Designing a minibinder against a DUF86 domain-containing protein

The target is a DUF86 domain-containing protein.

Target sequence: MSSEGLQGYLDRMHEAASDVSKFIEGMEKDAFLKDVIMQRAIGMSLLMVGEVATRIIEVYPEFVEEHSELQWRQIRGMRNRIAHGYFDIDLGLVWDTAKKAIPDLLDKLYLIRHWQAEGE

Starting binder: SEFEEVMDEVAEAMRKLLKRIVEKAKKGGMTTDEIVEDLIDLYSEVMDLIKGSNLSKREQAEILSKVFEFIIGQ

In silico complex, binder last:
Amino acid sequence: MSSEGLQGYLDRMHEAASDVSKFIEGMEKDAFLKDVIMQRAIGMSLLMVGEVATRIIEVYPEFVEEHSELQWRQIRGMRNRIAHGYFDIDLGLVWDTAKKAIPDLLDKLYLIRHWQAEGE
Amino acid sequence: SEFEEVMDEVAEAMRKLLKRIVEKAKKGGMTTDEIVEDLIDLYSEVMDLIKGSNLSKREQAEILSKVFEFIIGQ
Repeated sequence: MSSEGLQGYLDRMHEAASDVSKFIEGMEKDAFLKDVIMQRAIGMSLLMVGEVATRIIEVYPEFVEEHSELQWRQIRGMRNRIAHGYFDIDLGLVWDTAKKAIPDLLDKLYLIRHWQAEGE
Repeated sequence: SEFEEVMDEVAEAMRKLLKRIVEKAKKGGMTTDEIVEDLIDLYSEVMDLIKGSNLSKREQAEILSKVFEFIIGQ
């Protein structure tokens, strides 16, 4: 969806994070480390989470300040590490992010979207 | 096959992105922000194509792997 504004970026971030979760589901770490196709697919989706988060930080700084629970600096840092190391992608970082950070991000994005729909 | 059809559409989207990048470079106004927005738009278009399909998880990963290679030059 190419919606404008903050909601569009949040939708894109949610979609990319959901794709990471879809691809990593049921994988063992040893299998991940041997599967270049899956490494690249997950890496691509993680890169997009980071790129969209960076745009939100730049365009909507007040939203970022109001929602520090999303750990914006860590998400941007992840993007920078993936982009910086494209000759030598840190597969340990990709794995840990996909298995630990992404489920947490999805939970927090869910709460933000339902907060807006239901009020506080 | 459905995979080949989706991959062809993804390749076209990537070709369109290259055309836009070249045109922006010729105008002398390419910024990091413009490149990032173009990449987000490409990703969104690719994911729309995938979500409109019945491709398996593996086929979807193969498409995104190709997009990743395109973006990083591998």

All structures and changes in binding described here are computed predictions, not measurements.

Q: In binder helix 3, Arg58 pairs with target Asp35 and touches Ile37, Glu69 pairs with target Arg40, and Ile71 rests on target Met44. What happens with Arg58Asp, Glu69Ala and Ile71Thr?

A: The variant scores far below the starting design. Both salt bridges disappear, while Thr71 still meets target Met44. Placing an acid near target Asp35 may be especially costly, though the substitutions cannot be judged separately.

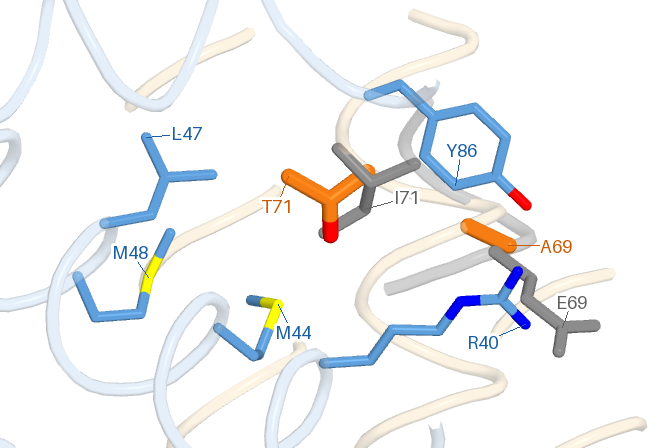
Ile71Thr and Glu69Ala near target Arg40, Met44 and Tyr86, with old side chains gray, new ones orange and target residues blue. Throughout, dashed lines are the polar contacts of just the one model drawn; only those that persist from model to model count as bonds in the text.

Q: Binder Lys51, in helix 2, pairs with target Glu15. In helix 3, Ala61 touches target Phe23 and Met38, and Ile72 touches target Tyr86. How do Lys51Arg, Ala61Lys and Ile72Pro fare?

A: Together they score far below the start. Arg51 bridges to target Glu15 and Asp19, and Lys61 to target Asp35, but Pro72 only grazes the target and the binder shifts position. Proline's poor fit in helices and lysine's bulk are both plausible causes.

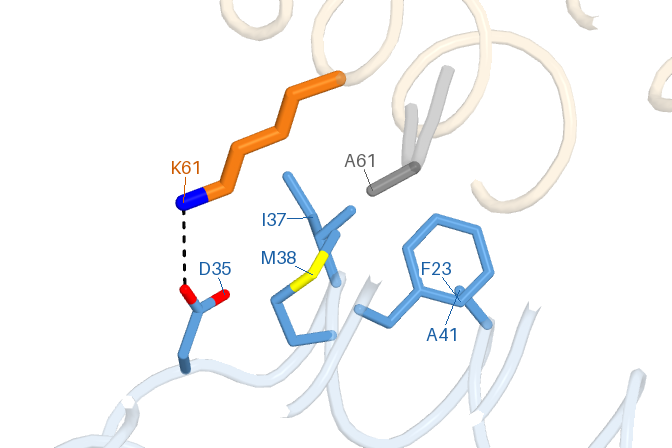
Ala61Lys near target Phe23, Asp35, Ile37 and Met38.

Q: Binder Ser44, in helix 2, grazes target Arg12, while Phe68, in helix 3, covers target Arg40, Gly43 and Met44. What about Ser44Asn with Phe68Met?

A: This pair scores below the start. Both positions keep their partners, so local contacts offer little explanation, although binder Glu37 loses its hydrogen bond to target Tyr9. A flat ring may cover the surface at target Gly43 better than a flexible chain.

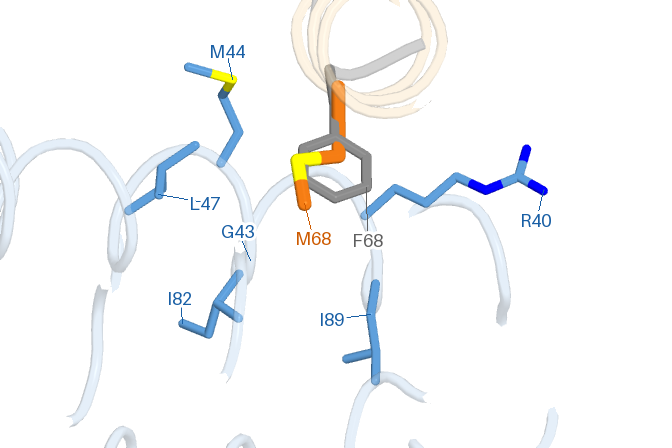
Phe68Met near target Arg40, Gly43 and Met44.

Q: Binder Lys51 pairs with target Glu15, and Ser65, in helix 3, lies against target Ile37 and Arg40. What does Lys51Arg do alongside Ser65Ala?

A: The variant scores above the start and becomes the running best, carrying both substitutions forward. Arg51 pairs with target Asp19 instead, and Ala65 keeps serine's neighbours. Alanine favors helices and has no hydroxyl to bury, which may help, but either substitution could be responsible.

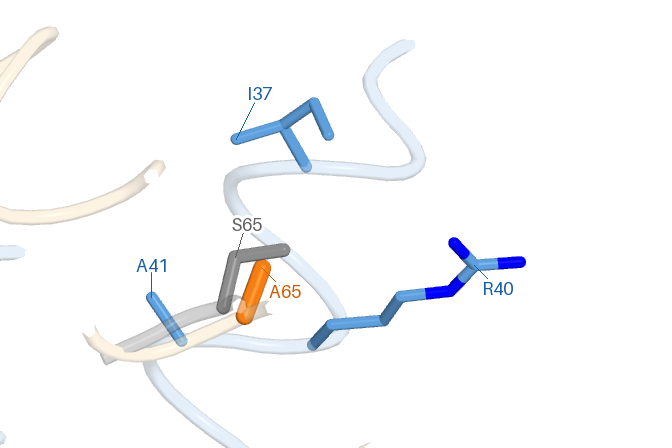
Ser65Ala near target Ile37, Arg40 and Ala41.

Q: In binder helix 2, Glu37 hydrogen-bonds to target Tyr9 and pairs with target Arg55, while Ile40 contacts target Arg12 and Val52. What follows from Glu37Asp and Ile40Met?

A: The result is about level with the running best, which stays. Asp37 loses the hydrogen bond but retains the salt bridge, and Met40 touches target Met1, Glu51 and Val52. Preserving an acid and a sizeable nonpolar side chain seems sufficient here.

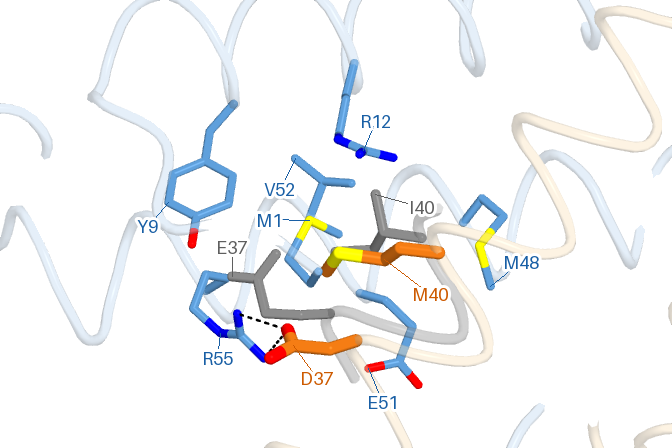
Ile40Met and Glu37Asp near target Tyr9, Arg12, Val52 and Arg55.

Q: Binder Ile40 sits against target Arg12 and Val52. Lys57, in binder helix 3, hydrogen-bonds to the target backbone at Lys22 and Glu25. How do Ile40Gln and Lys57Val compare?

A: They score below the running best. Gln40 hydrogen-bonds to target Arg12 but leaves Val52, and binder Val57 touches target Lys22 and Phe23 without the backbone bonds. Either the lost nonpolar contact or the lost hydrogen bonds could explain the drop.

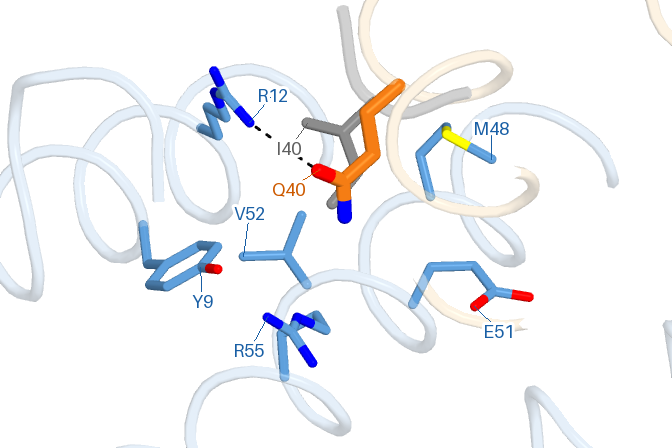
Ile40Gln near target Arg12, Met48 and Val52.

Q: Binder Ala65 meets target Ile37 and Arg40, and binder Ile71 meets target Met44. Do Ala65Gln and Ile71Val change anything?

A: The variant scores about the same as the running best and is not kept. Both new residues retain those partners, suggesting that position 65 has room for a longer side chain and position 71 tolerates a shorter one.

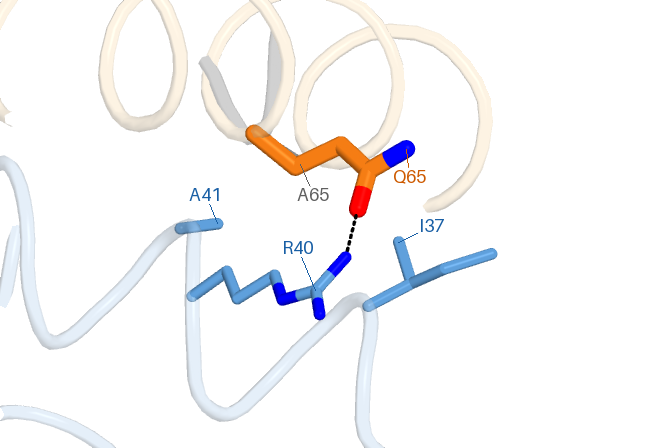
Ala65Gln near target Ile37, Arg40 and Ala41.

Q: In binder helix 2, Ile40 touches target Arg12 and Val52, whereas Ile50 has no lasting target partner. Where do Ile40Glu and Ile50Trp leave the design?

A: It scores below the running best. Both new side chains only skim the target, and binder Glu37 loses target Tyr9. An acid probably suits the neighbourhood of target Val52 and Glu51 poorly, and tryptophan adds little contact in return.

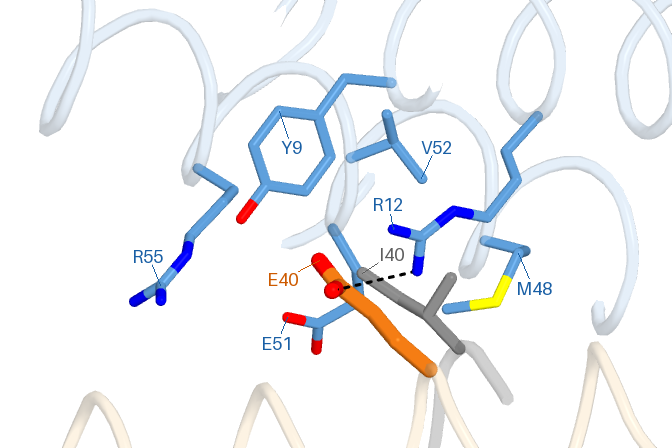
Ile40Glu near target Met48, Glu51, Val52 and Arg55.

Q: Binder Arg58 and Glu69 form salt bridges with target Asp35 and Arg40 respectively, and binder Ala61 touches target Phe23. What comes of Arg58Ala, Ala61Thr and Glu69Asn?

A: This combination scores below the running best. Thr61 contacts target Phe23, Met38 and Ala41, and Asn69 stays against target Arg40, but Ala58 loses hold of the target. Losing arginine may matter even when no acid replaces it.

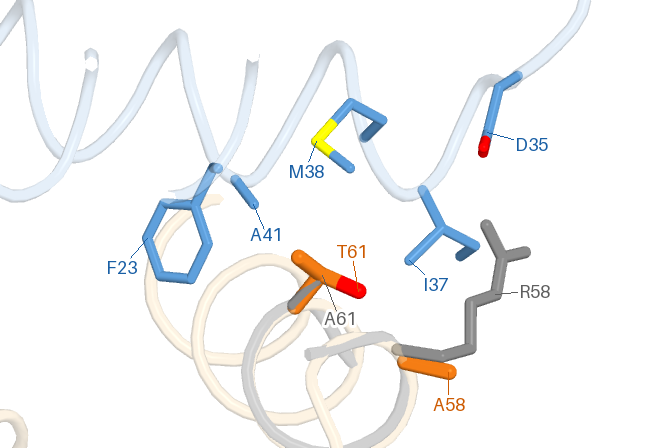
Ala61Thr and Arg58Ala near target Phe23, Asp35, Ile37 and Met38.

Q: Binder Glu37 engages target Tyr9 and Arg55, Ile40 meets target Arg12 and Val52, and Glu62, in helix 3, brushes target Ile37. What is the effect of Glu37Val, Ile40Ala and Glu62Tyr?

A: The variant scores below the running best. Tyr62 settles against target Ile37, but binder Val37 has no lasting partner and Ala40 no longer reaches target Val52. The losses on helix 2 probably outweigh the added contact.

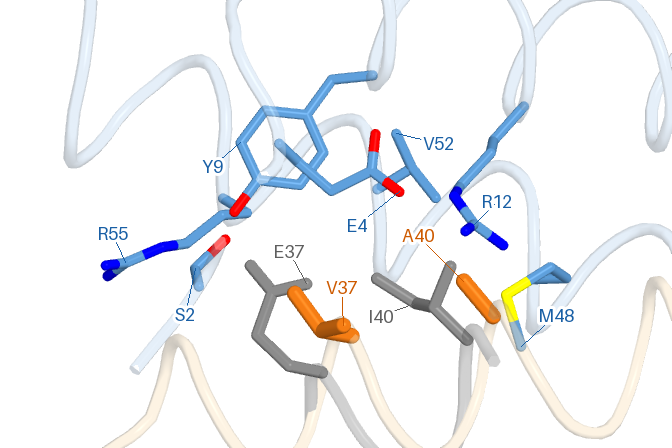
Ile40Ala and Glu37Val near target Tyr9, Arg12, Val52 and Arg55.

Q: Binder Glu37 holds target Tyr9 and Arg55, Met47 in helix 2 rests on target Asp19, and Ala65 faces target Ile37 and Arg40. How about Glu37Ala, Met47Val and Ala65Met?

A: These score below the running best. Ala37 loses its partners, Val47 scarcely reaches target Asp19, and Met65 keeps alanine's neighbours. Since glutamine is tolerated at 65, the shortened helix 2 side chains are likelier causes than crowding.

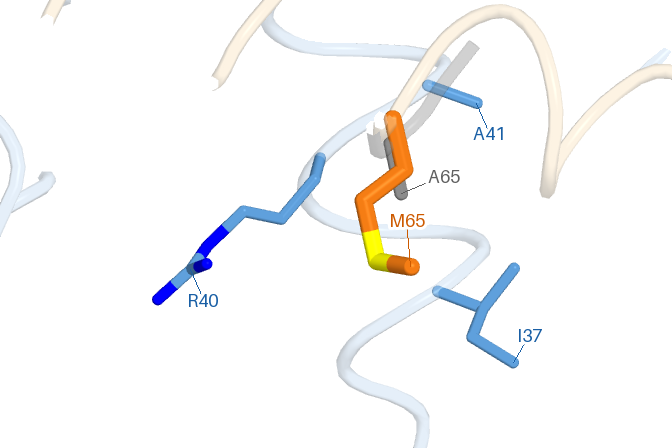
Ala65Met near target Ile37, Arg40 and Ala41.

Q: Binder Val36, in helix 2, touches target Glu51 and Arg55, while binder Arg51 pairs with target Asp19 and Ala65 meets target Ile37 and Arg40. What happens with Val36Leu, Arg51Lys and Ala65Ser?

A: The design scores below the running best. Leu36 adds target Thr54, Lys51 returns to target Glu15, and Ser65 keeps the same neighbours. Undoing the earlier favorable pair could account for this, leaving leucine's own effect unclear.

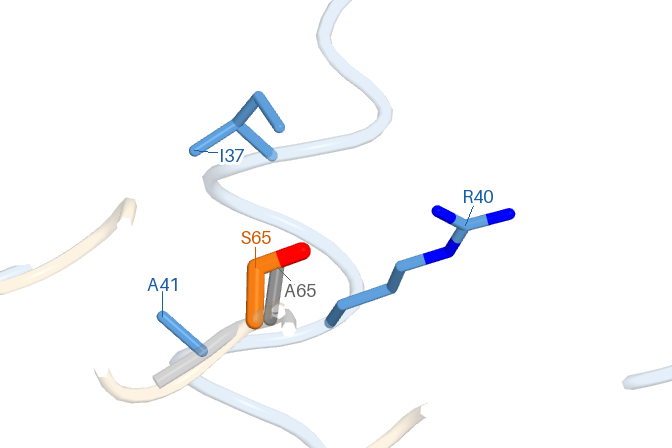
Ala65Ser near target Ile37, Arg40 and Ala41.

Q: Binder Tyr43, in helix 2, nestles among target Ala16, Met44 and Met48 and hydrogen-bonds to target Asp19 and Ser45. Binder Ile50 lacks a regular partner, and Arg58 pairs with target Asp35. How do Tyr43Phe, Ile50Met and Arg58Glu fare?

A: They score far below the running best. Lacking the hydroxyl, Phe43 retains only target Ala16 and Met48, while neither Met50 nor Glu58 holds a target contact. The lost hydrogen bonds and the charge reversal may both contribute.

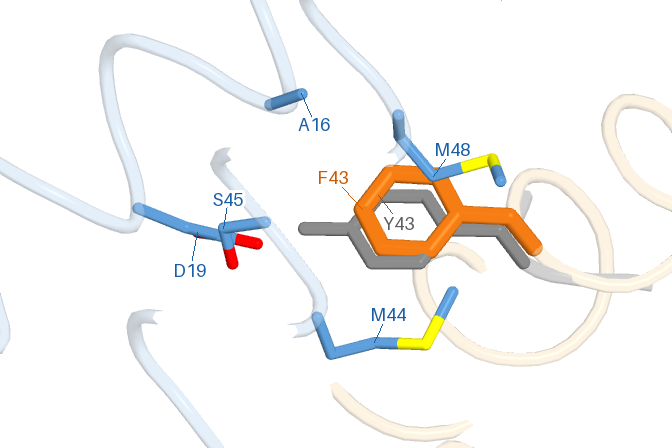
Tyr43Phe near target Ala16, Asp19, Met44, Ser45 and Met48.

Q: In binder helix 3, Val67 touches target Met44 and Glu69 pairs with target Arg40. What do Val67Ala and Glu69Val bring?

A: The pair scores below the running best. Ala67 falls out of contact, and Val69 lies against target Arg40 without a salt bridge. Less cover over target Met44 may be the cost, or valine may be a poor replacement in this helix.

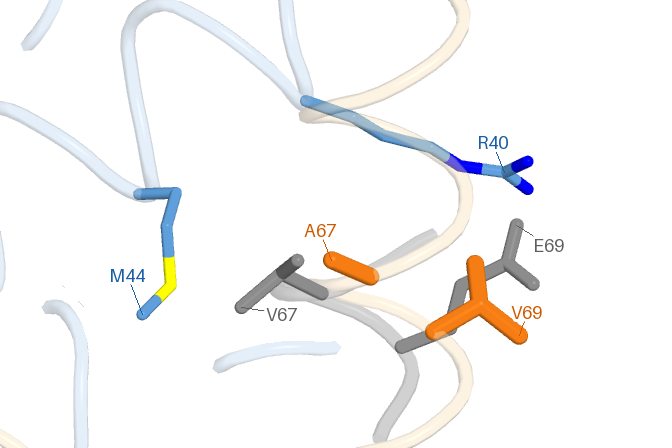
Glu69Val and Val67Ala near target Arg40 and Met44.

Q: Binder Asp33, in helix 2, pairs with target Arg55 close to target Glu58. Binder Glu69 pairs with target Arg40, and Ile72 now brushes target Ile82 and Ala83. What results from Asp33Ser, Glu69Leu and Ile72Leu?

A: This variant scores above the running best and replaces it, with all three substitutions kept. Ser33 hydrogen-bonds to target Arg55, Leu69 lies along target Arg40, and Leu72 meets target Tyr86. Relief of repulsion from target Glu58, together with helix-friendly nonpolar leucines, may outweigh the lost salt bridges, though no single substitution can take the credit.

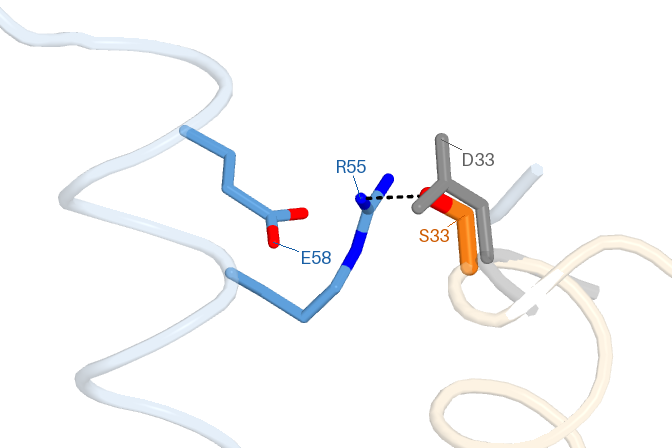
Asp33Ser near target Arg55 and Glu58.

Q: Binder Glu37 engages target Met1, Tyr9 and Arg55, Glu62 touches target Ile37, and Leu72 touches target Tyr86. How do Glu37Gln, Glu62Ala and Leu72Phe compare?

A: They score below the running best. Phe72 spreads over target Leu47, Ala83 and Tyr86, but Ala62 makes only faint contact, and Gln37 keeps the bond to target Tyr9 without the salt bridge. Given that aspartate is tolerated at 37, the missing charge is a plausible cause.

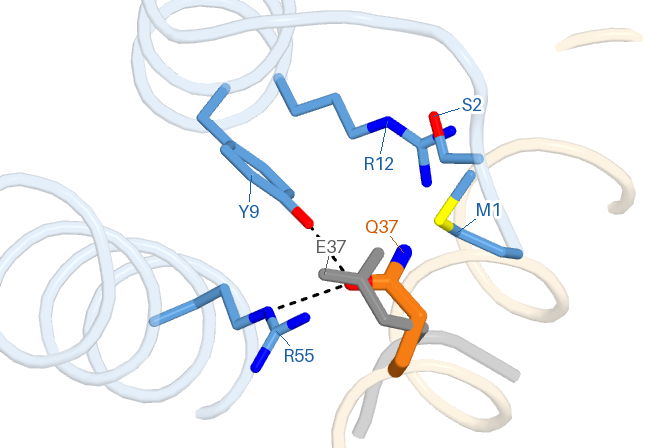
Glu37Gln near target Met1, Tyr9 and Arg55.

The best design overall carries Asp33Ser, Lys51Arg, Ser65Ala, Glu69Leu and Ile72Leu. It scores above the start, and its interface is predicted with confidence.

Final binder: SEFEEVMDEVAEAMRKLLKRIVEKAKKGGMTTSEIVEDLIDLYSEVMDLIRGSNLSKREQAEILAKVFLFILGQ

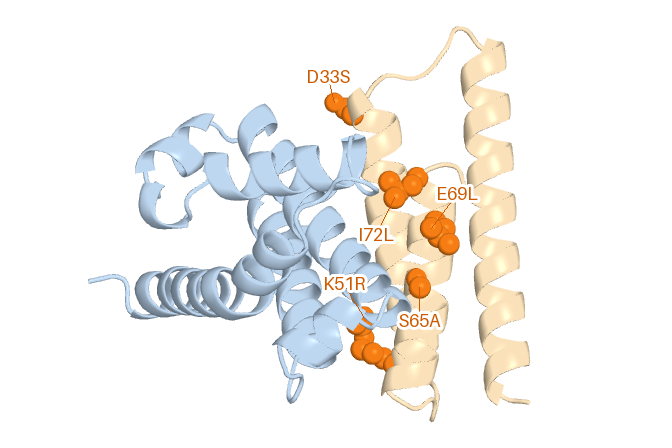
The final complex, with the target pale blue, the binder pale orange and side chains that differ from the start as orange spheres.

The predictions favor a binder that presents helices 2 and 3, combining nonpolar contacts with well-placed polar ones. On helix 2, they favor an acid at 37 for target Arg55, isoleucine or methionine at 40 for target Val52, and tyrosine at 43 for target Asp19 and Ser45. On helix 3, they favor Lys57 for the target backbone, Arg58 for target Asp35, a small residue at 61, and Val67, Phe68 and a nonpolar residue at 71 around target Met44.

Binder Ser33, Leu69 and Leu72 are favored as a group, as are Arg51 and Ala65, although Arg51 has no steady contact in the final model. The predictions disfavor an acid at 58, an uncharged residue at 37, a polar or tiny one at 40, loss of the hydroxyl at 43 and proline at 72. Because every variant combines substitutions, each single-position preference remains an inference.